The target is a DUF1090 family protein from Duganella lactea.

Target sequence: MKKYLMYLFLVASVAPGLAQAQSRREMCMEKCTAEPGMLNTARQQAHDAKLKQLQDQKAAATDPQVKKQLAEQEEAELEKYQTAVEKVCKHICSAFPQ

Starting antibody Fv, numbered sequentially along its heavy (H:) and light (L:) chains: VH: EVQLQESGAELMKPGASVKISCKATGYVSAALLFEWIKQRPGHSLEWIGEIMPALGLIYYNEKVKGKVTFTADASSNTAYMQLSSLTSEDSAVYYCARIEARDIYWGQGTTLTVSS VL: DIELTQSPATLSVTPGDSVSLSCRASQSVSDYFHWYQQKSHESPRLLIKYVSTLESGIPSRFSGSGSGTDFTLSINSVETEDFGVYFCQQTYSNTVTFGGGTKLDIK

This is the structural model for those sequences.
Amino acid sequence: MKKYLMYLFLVASVAPGLAQAQSRREMCMEKCTAEPGMLNTARQQAHDAKLKQLQDQKAAATDPQVKKQLAEQEEAELEKYQTAVEKVCKHICSAFPQ
Amino acid sequence: EVQLQESGAELMKPGASVKISCKATGYVSAALLFEWIKQRPGHSLEWIGEIMPALGLIYYNEKVKGKVTFTADASSNTAYMQLSSLTSEDSAVYYCARIEARDIYWGQGTTLTVSS
Amino acid sequence: DIELTQSPATLSVTPGDSVSLSCRASQSVSDYFHWYQQKSHESPRLLIKYVSTLESGIPSRFSGSGSGTDFTLSINSVETEDFGVYFCQQTYSNTVTFGGGTKLDIK
Repeated sequence: MKKYLMYLFLVASVAPGLAQAQSRREMCMEKCTAEPGMLNTARQQAHDAKLKQLQDQKAAATDPQVKKQLAEQEEAELEKYQTAVEKVCKHICSAFPQ
Repeated sequence: EVQLQESGAELMKPGASVKISCKATGYVSAALLFEWIKQRPGHSLEWIGEIMPALGLIYYNEKVKGKVTFTADASSNTAYMQLSSLTSEDSAVYYCARIEARDIYWGQGTTLTVSS
Repeated sequence: DIELTQSPATLSVTPGDSVSLSCRASQSVSDYFHWYQQKSHESPRLLIKYVSTLESGIPSRFSGSGSGTDFTLSINSVETEDFGVYFCQQTYSNTVTFGGGTKLDIK
């Protein structure tokens, strides 16, 4: 089980009387980071094209070491994308108090 | 320069519905947040709720749940507030305000009168 | 909901007097606390944001102070255009609330 899935379940288990409602900023971040299309069109298209390129190359590769390298590049592209989305969302959600 | 424009005054009968608009003008970012505030004559300001059009985020004051519906058109930077089943208690000035980062701008107010 | 209690309800002064208006929150609002002025038949006007930051175009005779639960709006040498109603606001909680207002009247 991935460590942040385990952390998410543990955070949701808060004792009565100590529970704090999720702030509007926290709810904004959760919604924003899950929303498709938060990047501008050019950045979104560049990401989509790079991801498709890596996935097509991985599907065509026969050498297991080449497949592994392409899978690592795919994961790096996904992480780069998530980081870019989180940055945009922090800006948008700054309209709410922390 | 103009930052917000609200729709004009409304005279309505009990039981009707009304939709008030608020258009943000000038510079607008995806962080645009609309606030709605009610003020009855001689009373304080009452927060109704807010909408962030870019994300479709909507928060209502619990006191107005079932009375008020927020919508928005993100392409025109316009927020809407619909009030249903109007009564004399709904007669008030309704303000919209916009928040851009830490700046706030108020609209001119829309006067709603509900009478027979 | 966080209740904001303004005092006094009415304050009668002569132009040139210095005054302080009080607002108390029922629980801490950190610095997410603001002051508004409203004159008859006008929309509210933001005076001070985040406790002490003076809004652009507001005269320097206005100042704000306080923290947590106790906040003060000060007007040094009241002018005739300052008469009206003053509201405090907190934006800390998920439900935004306003105080009941302090009316500043000419004596």

All structures and binding outcomes here are computational predictions, and none has been measured.

What does L:Y92S/L:N94Q, in CDR-L3, do to the starting design?

Result: The pair is predicted to improve binding and becomes the baseline. L:Q94 rests against target R24, giving up the asparagine's hydrogen bonds to the backbone of target Q22 and R24. L:S92 grazes target P97, where the tyrosine had no stable contact. The heavy chain gains contacts with target E35, H91 and S94 while losing some with A95 and M27, so the benefit may come from a resettling of the whole interface.

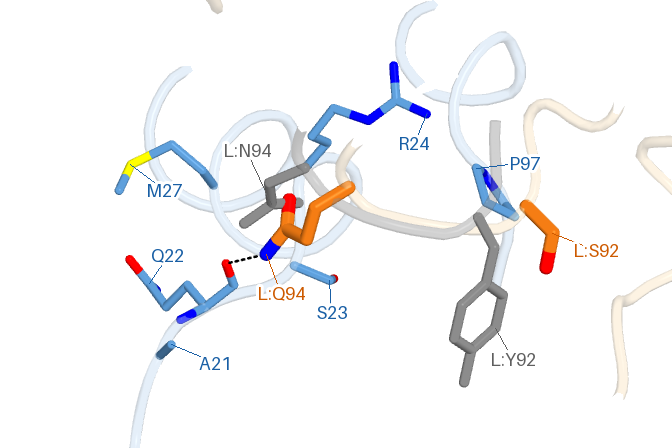
L:N94Q and L:Y92S near target Q22, R24 and P97, with old side chains gray, new ones orange and target residues blue. Each close-up shows one of several predicted models, with close polar atoms joined by dashes; the discussion ignores those that don't recur across predictions.

How does H:G56S/H:I99L/H:R102W fare?

Result: It scores far below the baseline, and the model finds no reliable pose. In the baseline, H:G56 and H:I99 only brush target K31 and A95, while H:R102 lies against target S94. A bulky indole may suit that small polar residue poorly, but the mutations cannot be judged separately.

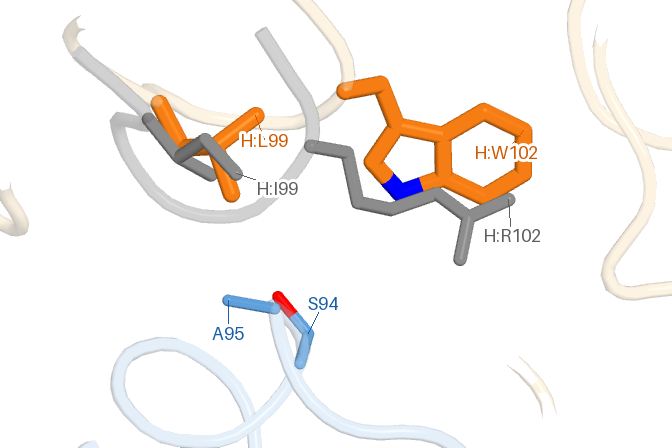
H:R102W and H:I99L overlaid on the baseline pose, beside target S94 and A95.

What happens with H:L57N/H:Y59K/H:R102L?

Result: This variant is predicted to impair binding severely and cannot be placed with confidence. Before the change, H:L57 packs against target C28 and K31, H:Y59 against R24, and H:R102 against S94. Asparagine offers less nonpolar surface than leucine, and lysine brings a positive charge toward target R24. Either could contribute.

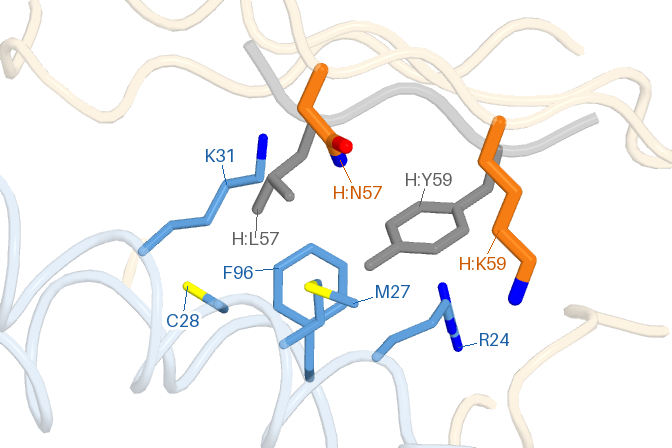
H:L57N and H:Y59K overlaid on the baseline pose, near target R24, C28, K31 and F96.

What does H:R102L do alone?

Result: It is computed to be unfavorable. Leucine only skims target S94, which the arginine packed against. H:A30 also loses target I92, although H:L55 gains target K31. This CDR-H3 site may prefer a long polar side chain. The setback is smaller than the previous one, suggesting that H:L57N/H:Y59K adds harm of its own.

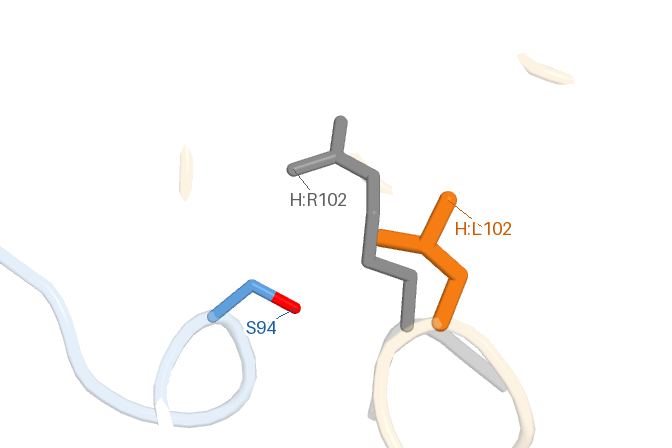
H:R102L beside target S94.

How does H:A31V/H:A101M/L:Y32S compare with the baseline?

Result: It is far less likely to bind, by the model, and has no dependable pose. In CDR-L1, L:Y32 hydrogen-bonds to the backbone of target S94 and F96 and leans on F96 and P97, work for which serine is probably too short. Enlarging H:A31 against target I92 and H:A101 against target H91 may also cause crowding.

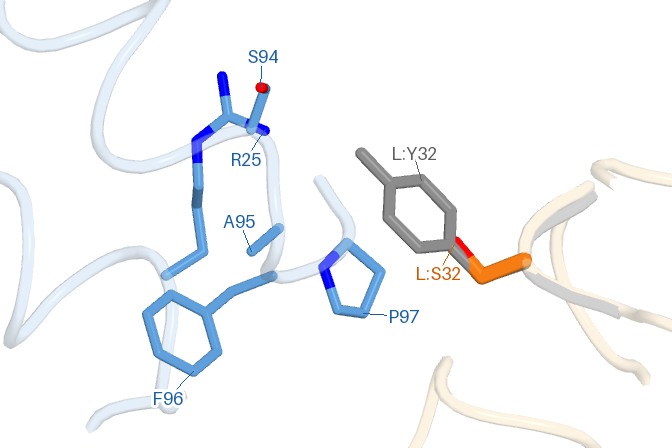
L:Y32S overlaid on the baseline pose, near target S94, F96 and P97.

What is the effect of H:M52W, in CDR-H2?

Result: This single mutation is predicted to diminish binding sharply, leaving no trustworthy pose. The methionine nestles against target I92 and F96. Tryptophan is also hydrophobic, so the likely problem is shape: its large, rigid rings may not fit where a slim, flexible chain does.

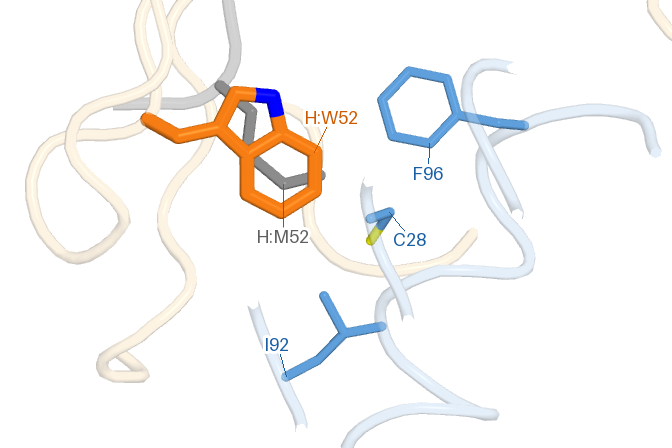
H:M52W with target C28, I92 and F96.

What follows from H:A101K/L:S93R?

Result: The variant scores far below the baseline, and its placement is uncertain. H:A101 ordinarily touches target H91 and shares a backbone hydrogen bond with target A95, while the backbone of L:S93 bonds to target R24. Both mutations put long, positive side chains at close contacts, so crowding or repulsion from R24 is plausible.

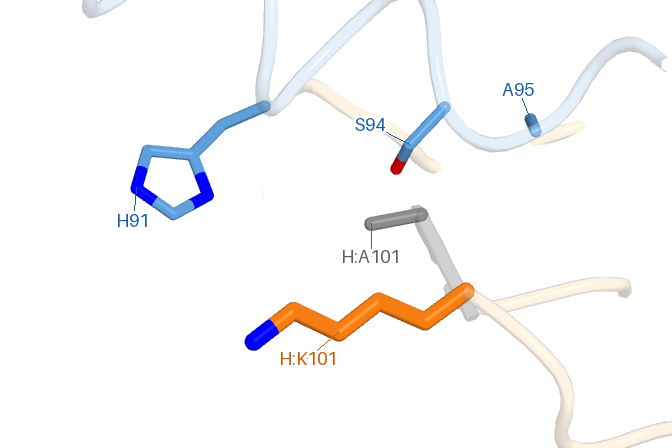
H:A101K with target H91, S94 and A95.

Where does H:A101G/L:T91I/L:Q94N land?

Result: It scores about level with the baseline and is not kept. L:N94 recovers its hydrogen bonds to the backbone of target Q22 and R24, and L:I91 adds packing against target P97. Meanwhile, H:G101 loses the alanine's contacts with target H91 and A95, and H:R102 leaves target S94. The gains and losses may cancel.

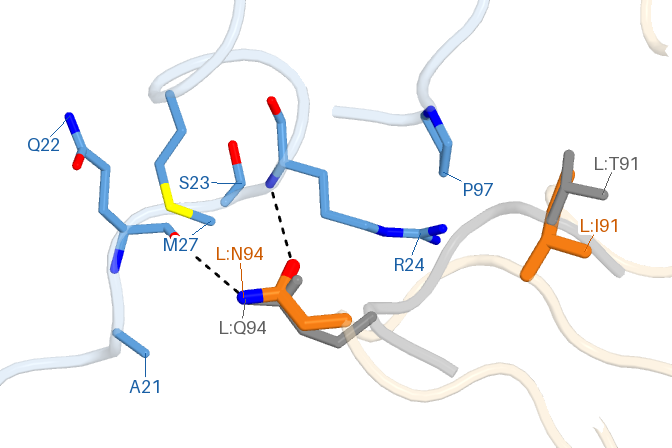
L:Q94N and L:T91I near target Q22, R24 and P97.

What does the model make of H:L55R/H:L57N/L:S93N?

Result: The combination is computed to be strongly unfavorable, with no convincing pose. The two CDR-H2 leucines cover target C28, K31, C32 and E35, and polar replacements probably pack less well there, even though arginine could in principle pair with E35. L:S93N also alters a residue whose backbone bonds to target R24, so the cause is not isolated.

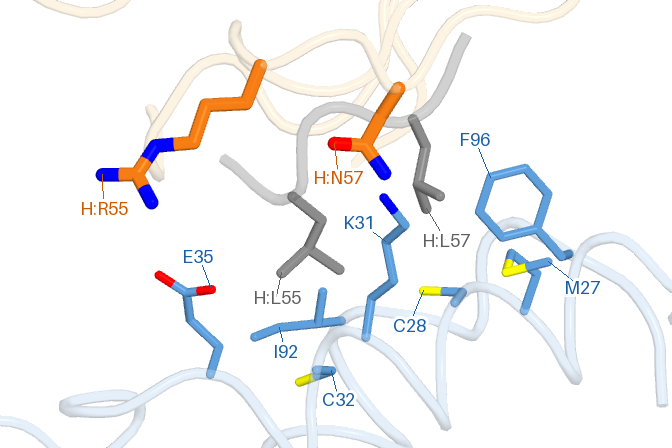
H:L55R and H:L57N overlaid on the baseline pose, near target C28, K31, C32 and E35.

How does H:G56I/H:I99Y/H:R102E perform?

Result: It is predicted to impair binding greatly, and no clear pose emerges. Positions H:56 and H:99, in faint contact with target K31 and A95, both grow, while the side chain against target S94 reverses its charge. Lack of room, lost glycine flexibility and the new charge are all possible causes.

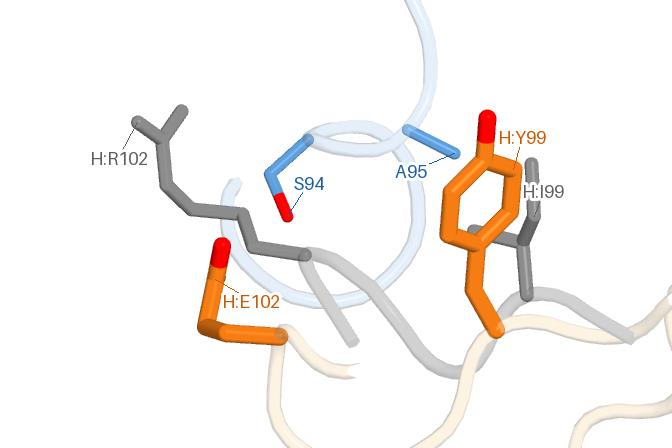
H:R102E and H:I99Y overlaid on the baseline pose, beside target S94 and A95.

What comes of H:L55G/H:G56Y/L:S93T?

Result: By the model, this variant is much less likely to bind and cannot be positioned reliably. H:L55G removes the side chain that meets target C32 and E35, and H:G56Y adds a ring near target K31. Moving the glycine may reshape CDR-H2, although a role for L:S93T near target R24 cannot be excluded.

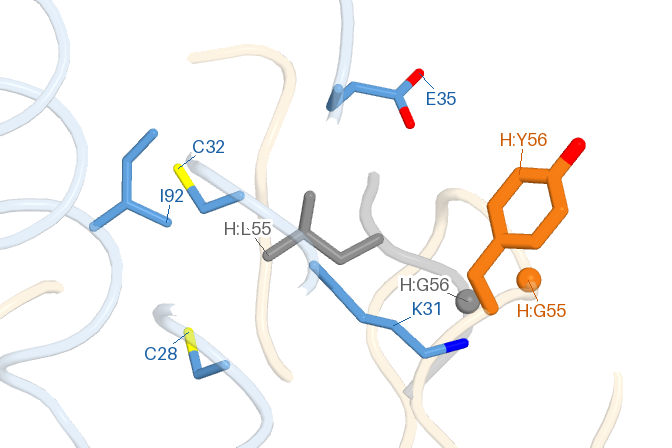
H:L55G and H:G56Y overlaid on the baseline pose, near target K31, C32 and E35.

What happens with H:Y59F/H:I99L?

Result: Predicted binding is essentially unchanged, and the baseline stays. H:F59 keeps the tyrosine's contact with target R24 and adds M27 and F96, while H:L99 grazes target A95 as isoleucine did. CDR-H3 loses packing against target H91 and S94, perhaps offsetting the gains. The tyrosine hydroxyl appears dispensable.

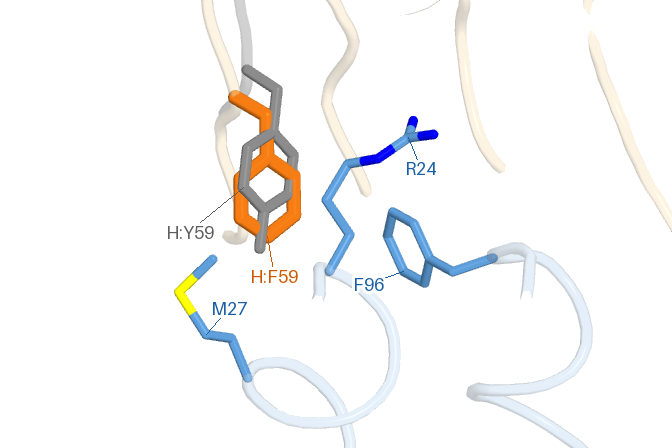
H:Y59F with target R24, M27 and F96.

What does H:A30P do in CDR-H1?

Result: It is predicted to boost binding and joins the baseline. The alanine lay against target I92, whereas the proline meets target M38. H:L55 gains target K31 and H:I99 settles against target A95, though H:R102 loses target S94. Proline's compact nonpolar ring may suit the methionine, and its restricted backbone may steady the loop.

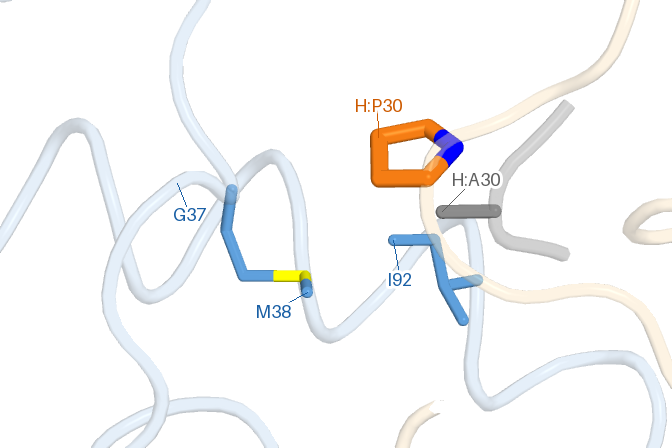
H:A30P with target G37, M38 and I92.

How does H:A31L/H:L55F compare with this baseline?

Result: It scores far below it. Both larger side chains reach further, with H:L31 adding target M38 and H:F55 adding target C28. However, H:P30 loses target M38 and H:M52 loses target I92. The extra bulk may displace well-seated neighbors, so a residue that touches more of the target does not necessarily help.

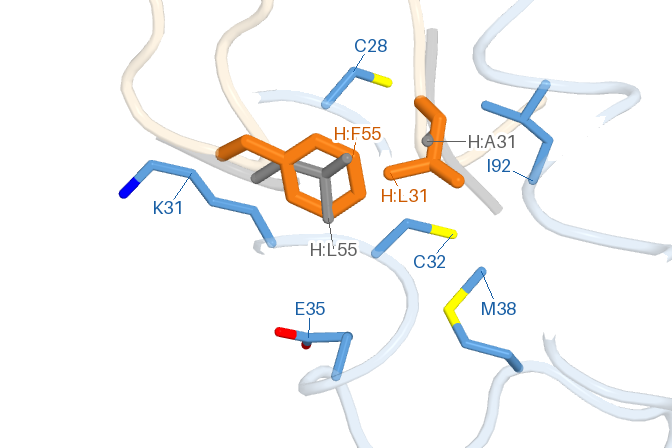
H:L55F and H:A31L near target C28, C32, M38 and I92.

What is the effect of H:L55D/H:A101L?

Result: The pair is predicted to diminish binding greatly, and the pose is unresolved. Aspartate replaces the leucine lying across target K31, C32 and E35, which probably sacrifices nonpolar packing and may repel E35. Leucine at H:101 could also be too large for the alanine's place against target H91.

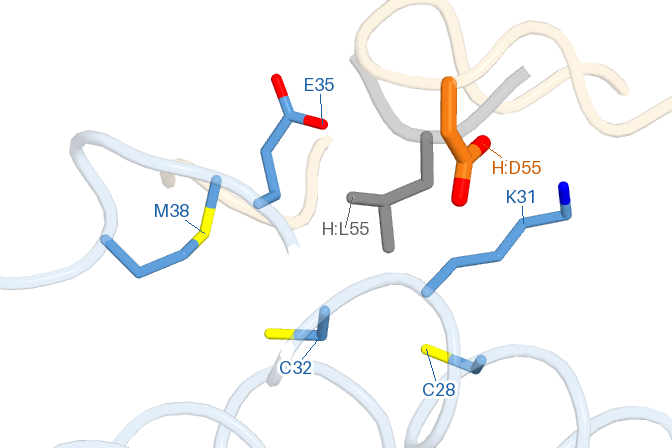
H:L55D overlaid on the baseline pose, near target K31, C32 and E35.

How does H:E50W/H:M52V fare?

Result: It is computed to be highly unfavorable and yields no credible pose. Tryptophan cannot form the salt bridge that H:E50 makes with target R24. Valine, short and branched, probably cannot span target C28, I92 and F96 as H:M52 does. This variant alone cannot show which matters more.

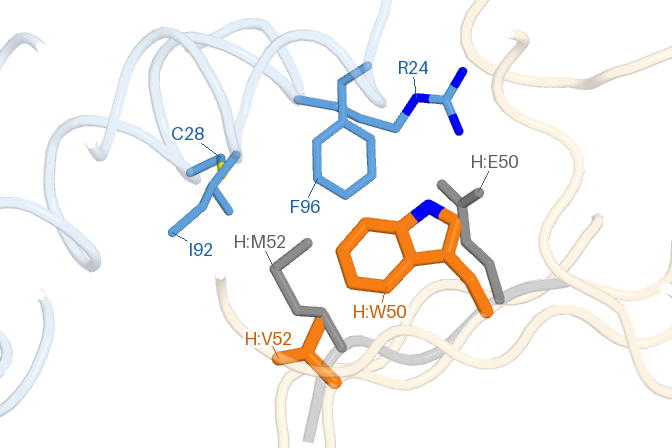
H:E50W and H:M52V overlaid on the baseline pose, near target R24, C28, I92 and F96.

What about H:E50Y/H:A54K?

Result: It is about as likely to bind as the baseline, by the model, and is not carried forward. H:Y50 trades the salt bridge for packing against target R24 and F96. Where the alanine hardly reached target E35, H:K54 forms a salt bridge with it, touches M38 and hydrogen-bonds to the backbone of P36. These gains may compensate, so the bridge to target R24 seems replaceable in this setting.

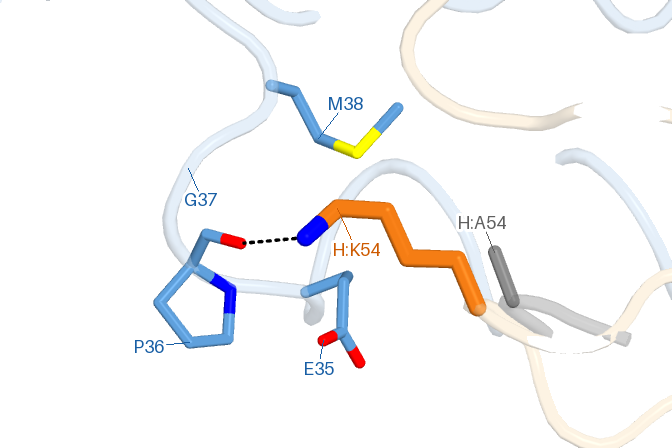
H:A54K with target E35, P36 and M38.

What does H:E50D/H:Y59E/L:V96T do?

Result: It is predicted to improve binding and becomes the baseline. H:D50 retains the salt bridge with target R24, and H:E59 packs against that arginine as the tyrosine did. Position L:96 has no lasting target contact before or after, and L:S93 loses its backbone hydrogen bond to R24. The contacts do not explain the gain. Extra negative charge near the arginine may help, but no mutation is tested alone.

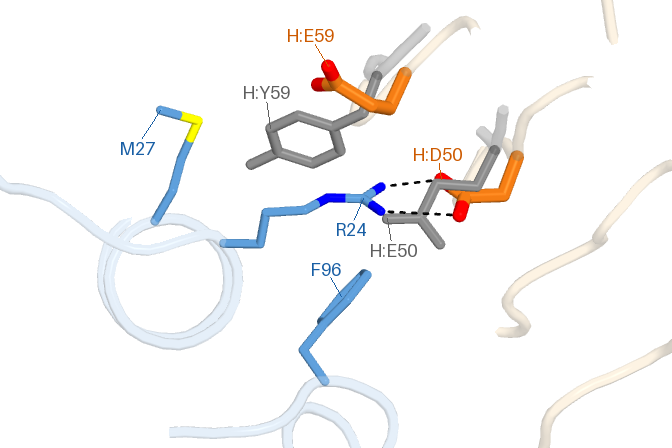
H:Y59E and H:E50D with target R24, M27 and F96.

The best design overall carries H:A30P/H:E50D/H:Y59E/L:Y92S/L:N94Q/L:V96T. It scores far above the starting design, and its interface is predicted with moderate confidence.

Final sequence: VH: EVQLQESGAELMKPGASVKISCKATGYVSPALLFEWIKQRPGHSLEWIGDIMPALGLIEYNEKVKGKVTFTADASSNTAYMQLSSLTSEDSAVYYCARIEARDIYWGQGTTLTVSS VL: DIELTQSPATLSVTPGDSVSLSCRASQSVSDYFHWYQQKSHESPRLLIKYVSTLESGIPSRFSGSGSGTDFTLSINSVETEDFGVYFCQQTSSQTTTFGGGTKLDIK

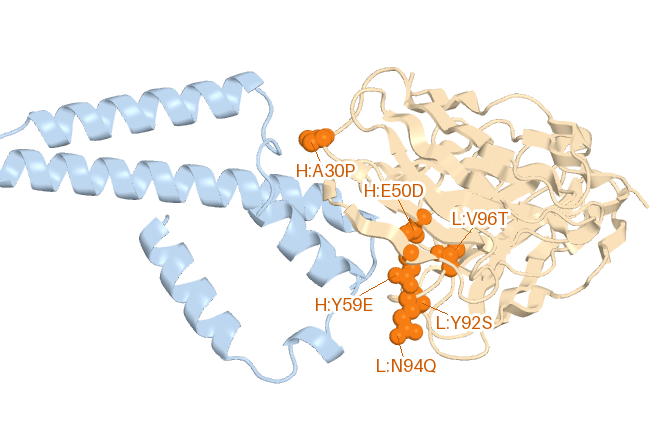
The whole final complex, with the target pale blue, the binder pale orange and side chains that differ from the start as orange spheres.

The predictions favor a binder that covers the target's nonpolar surface around C28, C32, M38, I92 and F96 with side chains of modest size. Flexible H:M52 and the leucines H:L33, H:L55 and H:L57 carry this contact, alongside compact H:P30 and H:A31. Beside target R24, the favored design places two acids, H:D50 and H:E59, although some aromatic residues are tolerated there. Along target H91 to P97, it keeps a small H:A101, a long polar H:R102 and the tyrosine L:Y32, which both packs and hydrogen-bonds to the target backbone. In CDR-L3, L:S92 and L:Q94 are favored as a pair.

The clearest things to avoid are tryptophan at H:52 and leucine at H:102, each predicted to impair binding alone. Evidence from combined mutations also argues against polar or charged replacements for H:L55 and H:L57, glycine or phenylalanine at H:55, added bulk at H:31, H:56 or H:101, a shortened L:32, and new positive charge near target R24.